Side-chain substitutions in a minibinder for ThiS

The starting design is an 89-residue helical minibinder that rests its second and third helices against the bacterial sulfur carrier protein ThiS.

Target sequence: MSSPERITVDVNGRPVEVPPGAPVPDVLHAAGIPADRKGIAVALDGAVVPRSQWAETQVDPGAVLEVVTATQGG

Starting binder sequence: SKELKEELLILIKEIKSIIRKYGYDELAKNVESFFKNVIKKNNPDDEESIKNIYKAVYEFFIDLLEESDDEIYYKTKGILDKIKEKINQ

Structure prediction before any mutation:
């Protein structure tokens, strides 16, 4: 229960809890953003992460993800 | 390099201008704001970081435009090709 501890990541200003070392797609999913959808761009702590690098990019506690989507019309 | 950052900002603004004409006003605003902030935070001495921004811009627009509307893609293709060239230099 106490270990492994979940970490908190900020996604577009909202806290999201994920396992330690979660890759970008898992963080997006936890934030309700389907990672397989087209037209998504991500920055981790101010540095852009190209889609081709998402699966290999892990987040640390307190990470800040900024996400823009083309289909956020609602 | 500072020149690469300035060039990318110009290219993004050109893409924005085109897609706004086709009714994508909110997308154009949000995408420009996002990449502008990332570019401003970029360390100009880190060429790999700048090329990652070029790659992300290219991938975002290719994914979005290549299947959406042939006319928009046709009008933005030259700009996207310029962005792609910088990824591999």
């Amino acid at each position: 229960m106490s270990s492994p501890e979940r970490i908190t990541v900020d996604v577009n200003g909202r806290p999201v809890e994920v396992p330690p070392g979660a890759p970008v797609p898992d963080v997006l999913h936890a934030a309700g953003i389907p990672a397989d959808r087209k037209g998504i761009a991500v920055a981790l702590d101010g540095a852009v992460v190209p889609r081709s690098q998402w699966a290999e990019t892990q987040v640390d506690p307190g990470a800040v993800l900024e996400v823009v989507t083309a289909t956020q019309g609602g | 390099s500072k020149e690469l950052k300035e060039e990318l900002l110009i290219l993004i603004k050109e893409i924005k201008s085109i897609i706004r004409k086709y009714g994508y006003d909110e997308l154009a605003k949000n995408v420009e704001s996002f990449f502008k902030n990332v570019i401003k935070k970029n360390n100009p001495d880190d060429e790999e970081s700048i090329k990652n921004i070029y790659k992300a811009v290219y991938e975002f627009f290719i994914d979005l435009l290549e299947e959406s509307d042939d006319e928009i893609y046709y009008k933005t293709k030259g700009i996207l090709d310029k962005i792609k060239e910088k990824i591999n230099q």

The binder's F34, F35 and F60 lie against the target's strands around A41, while its V38, I53 and A56 meet the target's V48. Salt bridges join the binder's K41, D63 and E67 to the target's E66, R51 and K38, respectively.

All structures and binding effects described here are computed, not measured. Each round makes substitutions in the template, the best design so far, and is judged against it.

Round 1. Is the binder weaker or stronger with L64V? Prediction: neither. In helix 3, L64 rests on the target's A70, whereas the shorter valine only grazes G39 and A70. The binder's F60 now reaches A70 and its D63 hydrogen-bonds to the target's G39 backbone, which may compensate. The starting design remains the template.

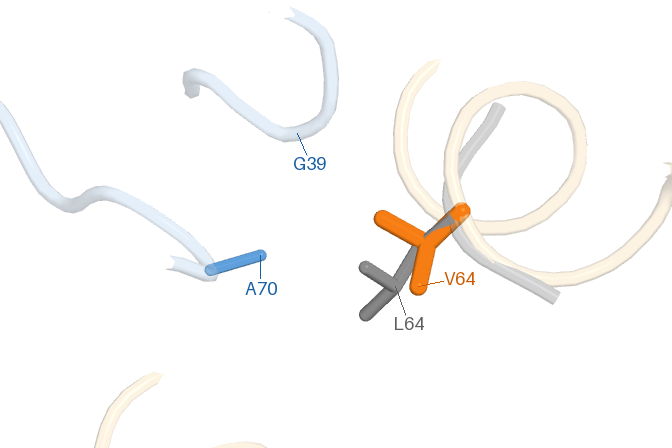
L64V beside the target's G39 and A70, with the old side chain gray, the new one orange and target residues blue. Here and below, any dashes link polar atoms that lie close in one sampled model; the text follows the consensus of the predictions, so the two can differ.

Round 2. Is K41S+N52Y+E59K a help or a hindrance to binding? Prediction: a hindrance. In helix 2, serine gives up K41's salt bridge to the target's E66. In helix 3, tyrosine loses N52's contacts with the target's P50 and Q53, and lysine trades E59's hydrogen bonds to the target's S52 and R51 backbone for contact with P50. The pose shifts. Losing these polar links plausibly costs binding, though no single substitution can be blamed.

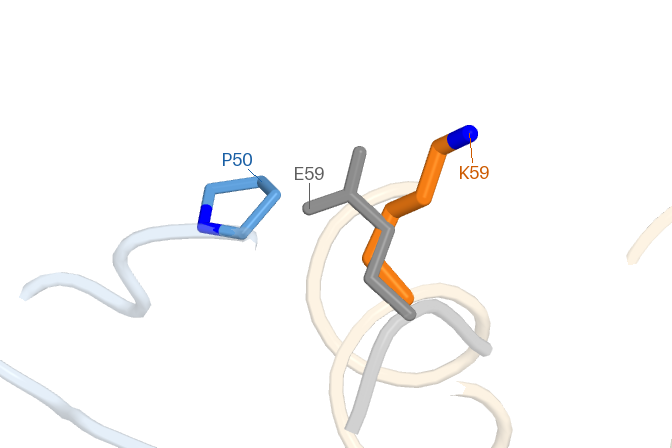
E59K near the target's P50, with the old binder laid onto the new pose.

Round 3. Is Y22F likely to reinforce the interaction? Prediction: no, it is likely left as is. Neither ring makes lasting contact with the target from this position in helix 1, so the hydroxyl seems to matter little. The template keeps tyrosine.

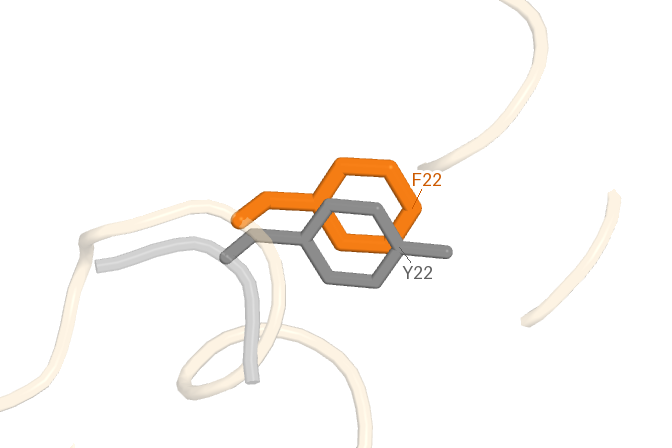
Y22F, with no target residue close enough to be drawn.

Round 4. Does D63M make this a weaker binder? Prediction: yes, far weaker. D63, in helix 3, forms a salt bridge with the target's R51, and with methionine the complex has no reliable placement. An uncharged, greasy chain probably suits this positively charged part of the target poorly.

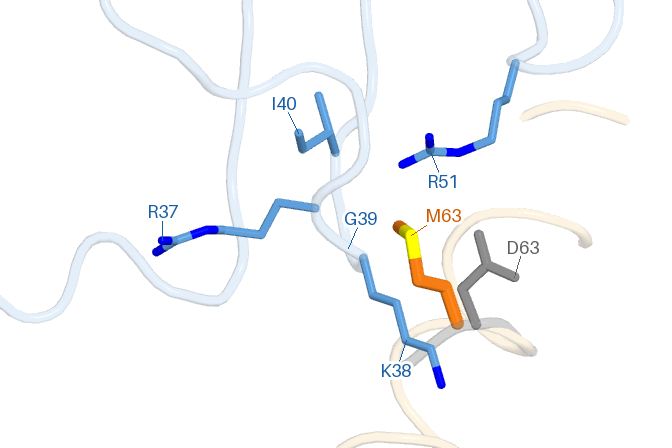
D63M laid onto the earlier design's pose, near the target's R37, K38, G39, I40 and R51.

Round 5. Would swapping in N52L+E59L+E67M be an upgrade for binding? Prediction: no, a downgrade. Three polar side chains in helix 3 turn hydrophobic. L52 loses steady contact, L59 touches the target's P50 in place of hydrogen-bonding to R51 and S52, and M67 lies against the target's K38 without a salt bridge. The pose shifts, as in round 2, which also replaced N52 and E59. Nonpolar contact seems a poor exchange for this set of polar bonds.

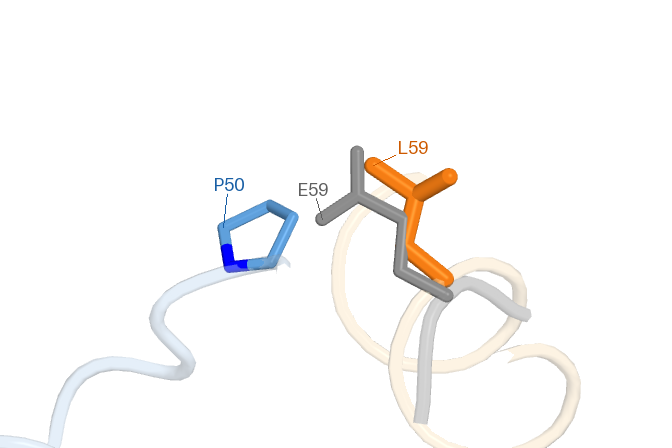
E59L near the target's P50, with the old binder laid onto the new pose.

Round 6. Would the binder bind better or worse after V31A+A56M+E67I? Prediction: worse, apparently. Position 31, in helix 2, only brushes the target's V68 either way. M56 lies on the target's A41 and V48, where alanine met V48 and P50, and I67 exchanges the salt bridge to K38 for contact with the target's T71. The binder's N52 and K55 also lose hydrogen bonds. Methionine may prop helix 3 away from the target, but the lost charge could matter too.

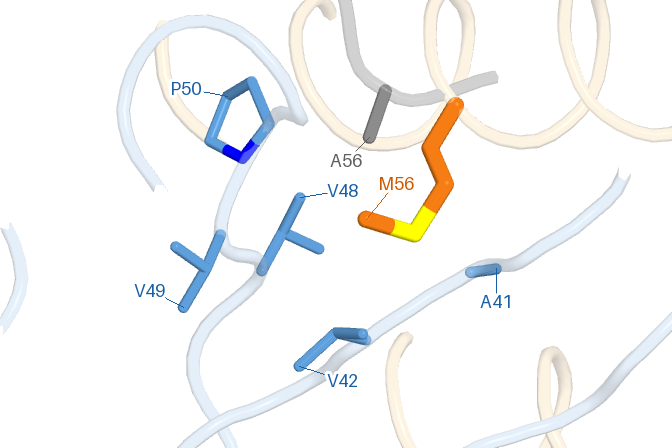
A56M among the target's A41, V42, V48, V49 and P50.

Round 7. Weaker or stronger with F34R? Prediction: far weaker. From helix 2, F34 spreads across the target's A41, V42, A43, E66 and V68. With arginine, no dependable binding arrangement emerges. The likely reason is that a flexible, charged chain cannot replace a flat ring on this mostly nonpolar surface, even with the acidic E66 nearby.

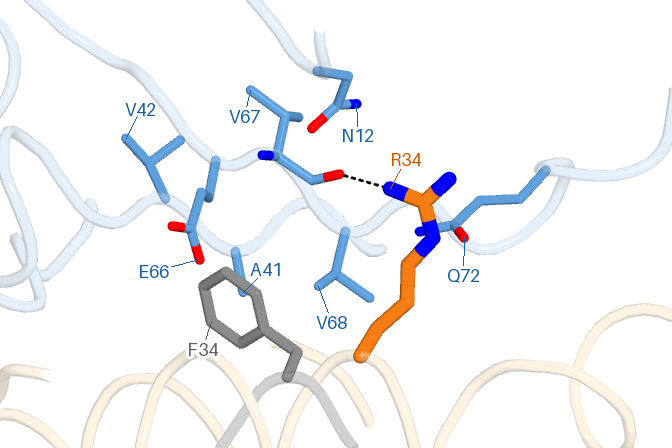
F34R with nearby target residues, including A41, V42, E66, V67 and V68.

Round 8. What is the verdict on F34K+N52F+L64I for binding? Prediction: a severe hindrance. The substitutions replace the ring lying across the target's strands, the hydrogen bond to its Q53 and the leucine on its A70, and the binder's position becomes uncertain. Given round 7, a charge at position 34 is the leading suspect, although the other two may contribute.

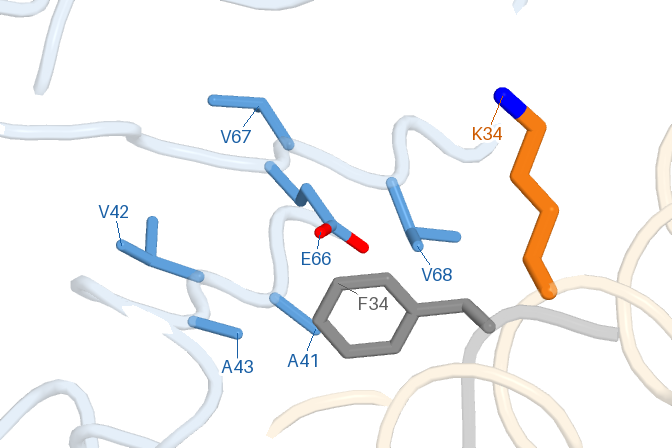
F34K with the target's A41, V42, A43, E66, V67 and V68.

Round 9. Is the interaction likely to be reinforced by N30V? Prediction: no, it is likely undermined. In helix 2, N30 just skims the target's V68, while valine settles against it, but the binder adopts a different pose. The local contact does not explain the loss, and it shows that an added hydrophobic contact need not improve the whole interface.

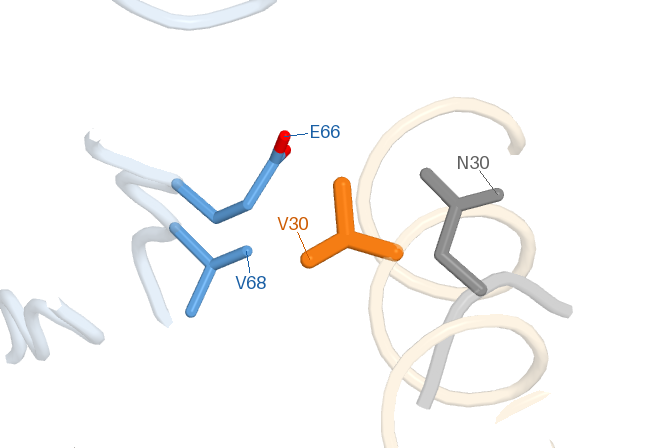
N30V near the target's E66 and V68, with the old binder laid onto the new pose.

Round 10. Does F35D weaken binding? Prediction: yes. F35, in helix 2, rests on the target's A41, and aspartate finds no lasting partner. Contacts rearrange, with the binder's F34 leaving the target's V42 and A43 and its L27 leaving A70. The ring at position 35 may therefore support its neighbors as well as covering a nonpolar spot.

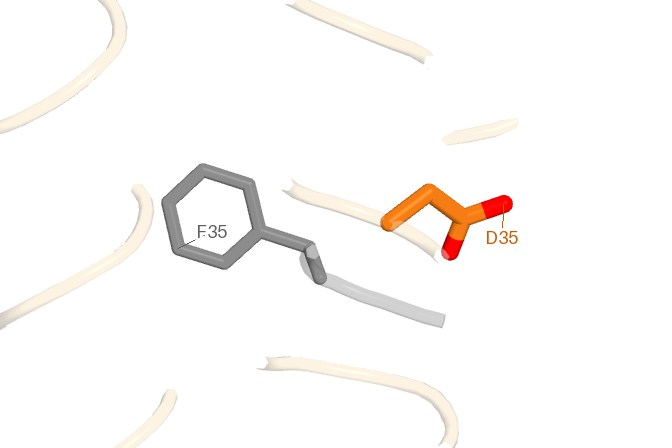
F35D with the old binder laid onto the new pose and no target residue close enough to be drawn.

Round 11. Suppose V31I+V38A is swapped in: is that an upgrade for binding? Prediction: more of a wash. The larger I31 makes fuller contact with the target's V68, while the smaller A38 nearly lets go of the target's V48, and the binder's A56 also loses V48. Gain and loss along helix 2 may cancel. The starting design is still the template.

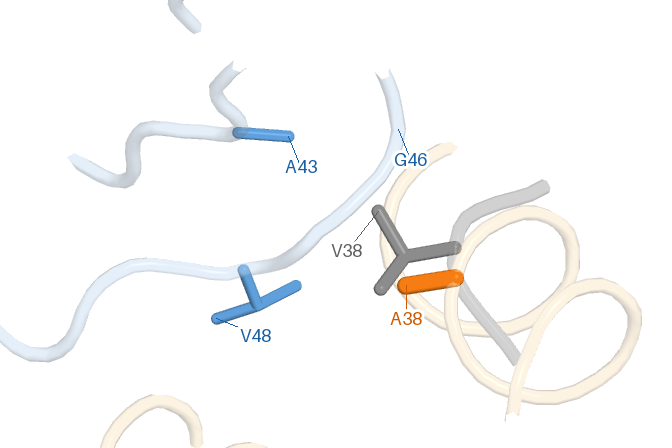
V38A near the target's A43, G46 and V48.

Round 12. Is binding better or worse after K55I? Prediction: better. In helix 3, K55 lies on the target's P50 and hydrogen-bonds to its S52. Isoleucine keeps only the P50 contact, while the binder's A56 leaves P50 and its F60 gains the target's A70. A branched hydrocarbon may cover the proline ring well enough to outweigh the lost bond. K55I enters the template.

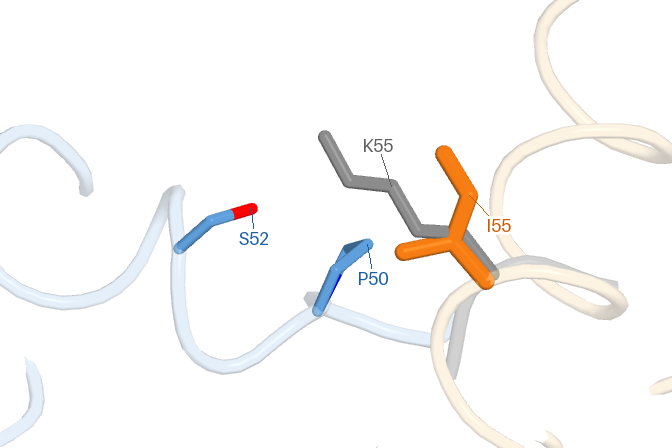
K55I beside the target's P50 and S52.

Round 13. Is the binder weaker or stronger with F60L+D63E? Prediction: weaker. L60 retains the ring's contacts with the target's G39, I40, A41 and A70 and adds T69. D63 now rests against the target's K38, and the longer glutamate adds a salt bridge there. However, the binder's F35 loses the target's A41, its A56 loses V48 and its N52 loses the bond to Q53. The pair may seat the helices less well despite the local gains.

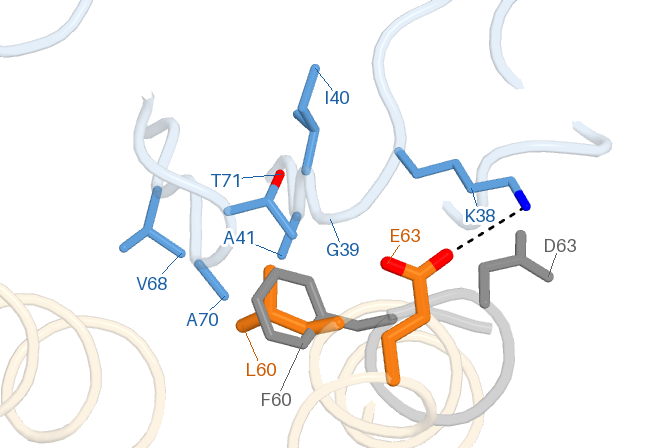
F60L+D63E with nearby target residues, including K38, G39, I40, A41 and A70.

Round 14. Does K40A help or hinder binding? Prediction: neither, really. Although position 40 lies in helix 2, neither lysine nor alanine engages the target steadily, so the charge appears dispensable. The template is unchanged.

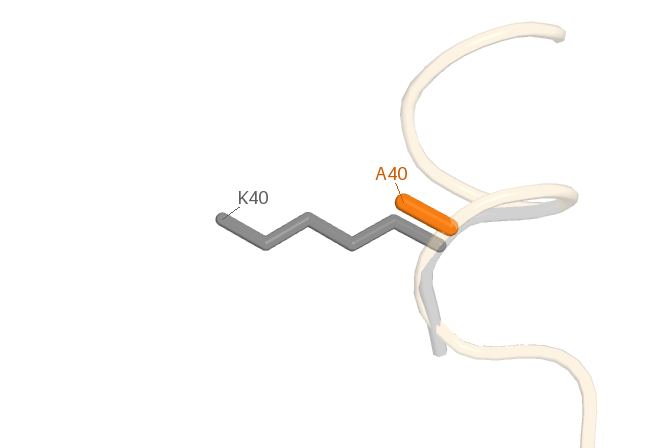
K40A, with no target residue near enough to be drawn.

Round 15. Is K51R likely to reinforce the interaction? Prediction: no, it probably stays as it is. This helix 3 position keeps its positive charge and still has no regular partner on the target. The binder's E59 picks up contact with the target's P50, to no evident benefit, and the template retains lysine.

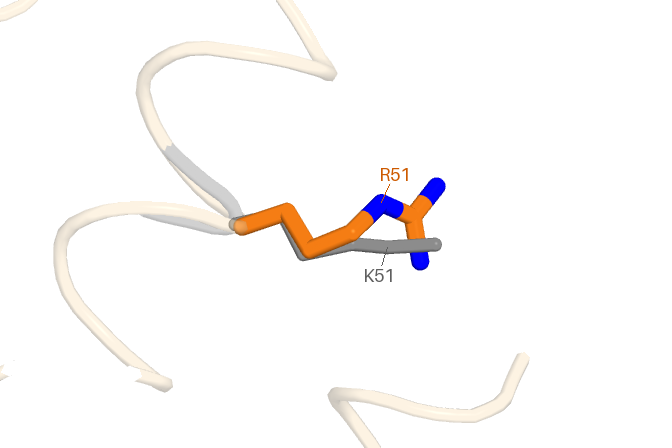
The binder's K51R, with no target residue close enough to be drawn.

Round 16. Does V31A+A56G+T76A make this a weaker binder? Prediction: no, a stronger one. A31 still grazes the target's V68, and position 76, in helix 4, stays out of contact. Where A56 rested on the target's V48, glycine only skims A41 and V48. The binder's F34 gains the target's V67, V38 gains V48, and N42 hydrogen-bonds to the G46 backbone, though N52 loses its bond to Q53. Smaller residues may let the helices settle closer, which fits round 6, but no substitution is isolated. All three join the template.

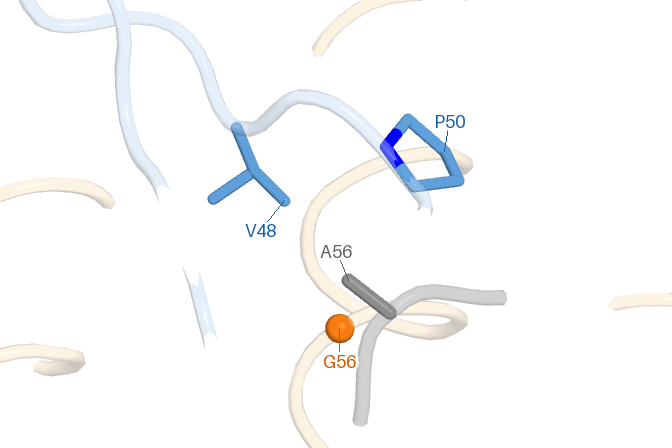
A56G near the target's V48 and P50.

Round 17. Would F35V+E67Y be an upgrade for binding? Prediction: no, a steep downgrade. In the template, F35 rests on the target's A41 and E67 only brushes its K38. The variant has no trustworthy binding position. Round 10 points toward the loss of the F35 ring, though a bulky tyrosine at position 67 could also interfere.

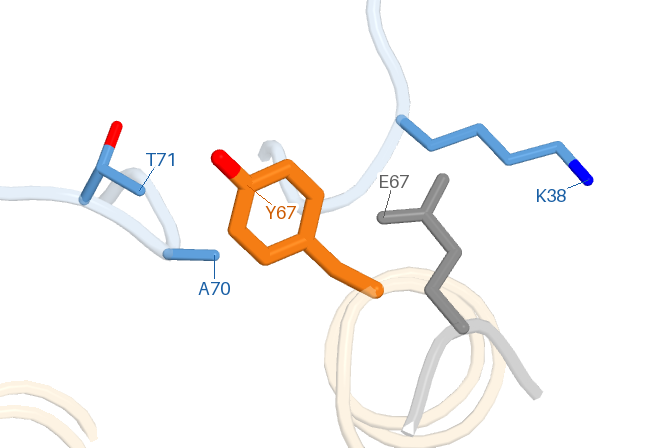
E67Y near the target's K38, A70 and T71.

Round 18. Would the binder bind better or worse after S49K+D69P? Prediction: better. In helix 3, S49 has no steady contact, whereas lysine reaches the target's A47, presumably with the hydrocarbon part of its chain. Position 69 lies in a binder loop and stays clear of the target, though proline might stiffen that loop. Either could be responsible, and both are kept.

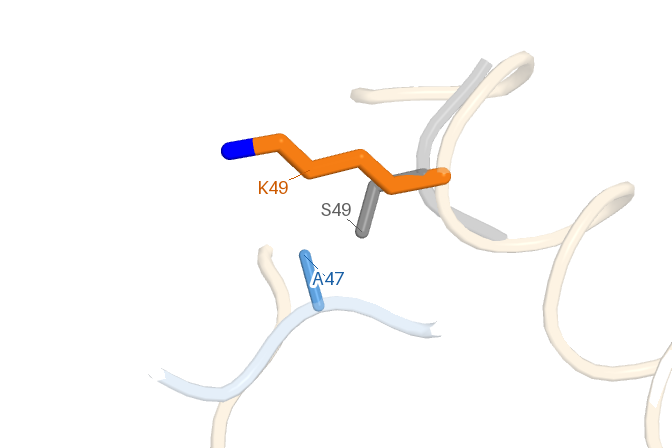
S49K beside the target's A47.

The best design overall carries V31A+S49K+K55I+A56G+D69P+T76A. It is predicted to bind far better than the starting design, with a confidently modelled interface.

Final binder sequence: SKELKEELLILIKEIKSIIRKYGYDELAKNAESFFKNVIKKNNPDDEEKIKNIYIGVYEFFIDLLEESPDEIYYKAKGILDKIKEKINQ

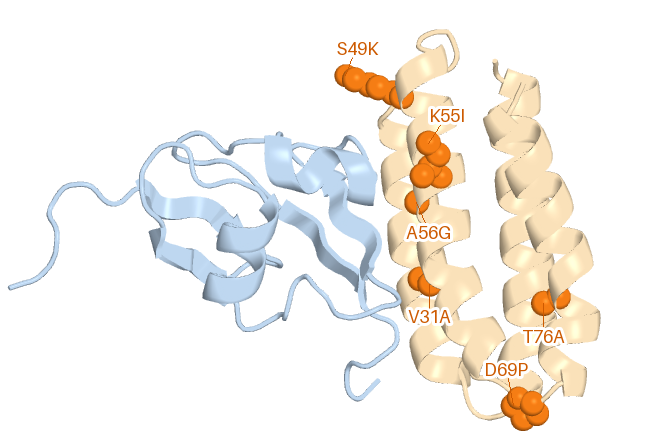
The final complex, with the target pale blue, the binder pale orange and side chains that differ from the start shown as orange spheres.

What does ThiS want from a binder? The predictions favor aromatic rings on its strands, with the binder's F34 across A41 to A43 and E66 to V68, F35 on A41, and F60 over G39 to A41 and V68 to A70. The case is clearest for F34 and F35, since F60 was changed only in combination. Around these, the binder's V38 and I53 cover the target's V48, L27 meets A70, and isoleucine is preferred to lysine over P50. Small residues at binder positions 31 and 56, and a lysine at 49 reaching the target's A47, belong to favorable combinations.

At the rim, the predictions favor polar side chains: the binder's D63 near the target's K38 and G39, E59 at the R51 backbone, N37 and K41 at E66, and N42 at the G46 backbone. They argue against charges at binder positions 34 and 35, methionine at 63, valine at 30, and removing several polar links at once.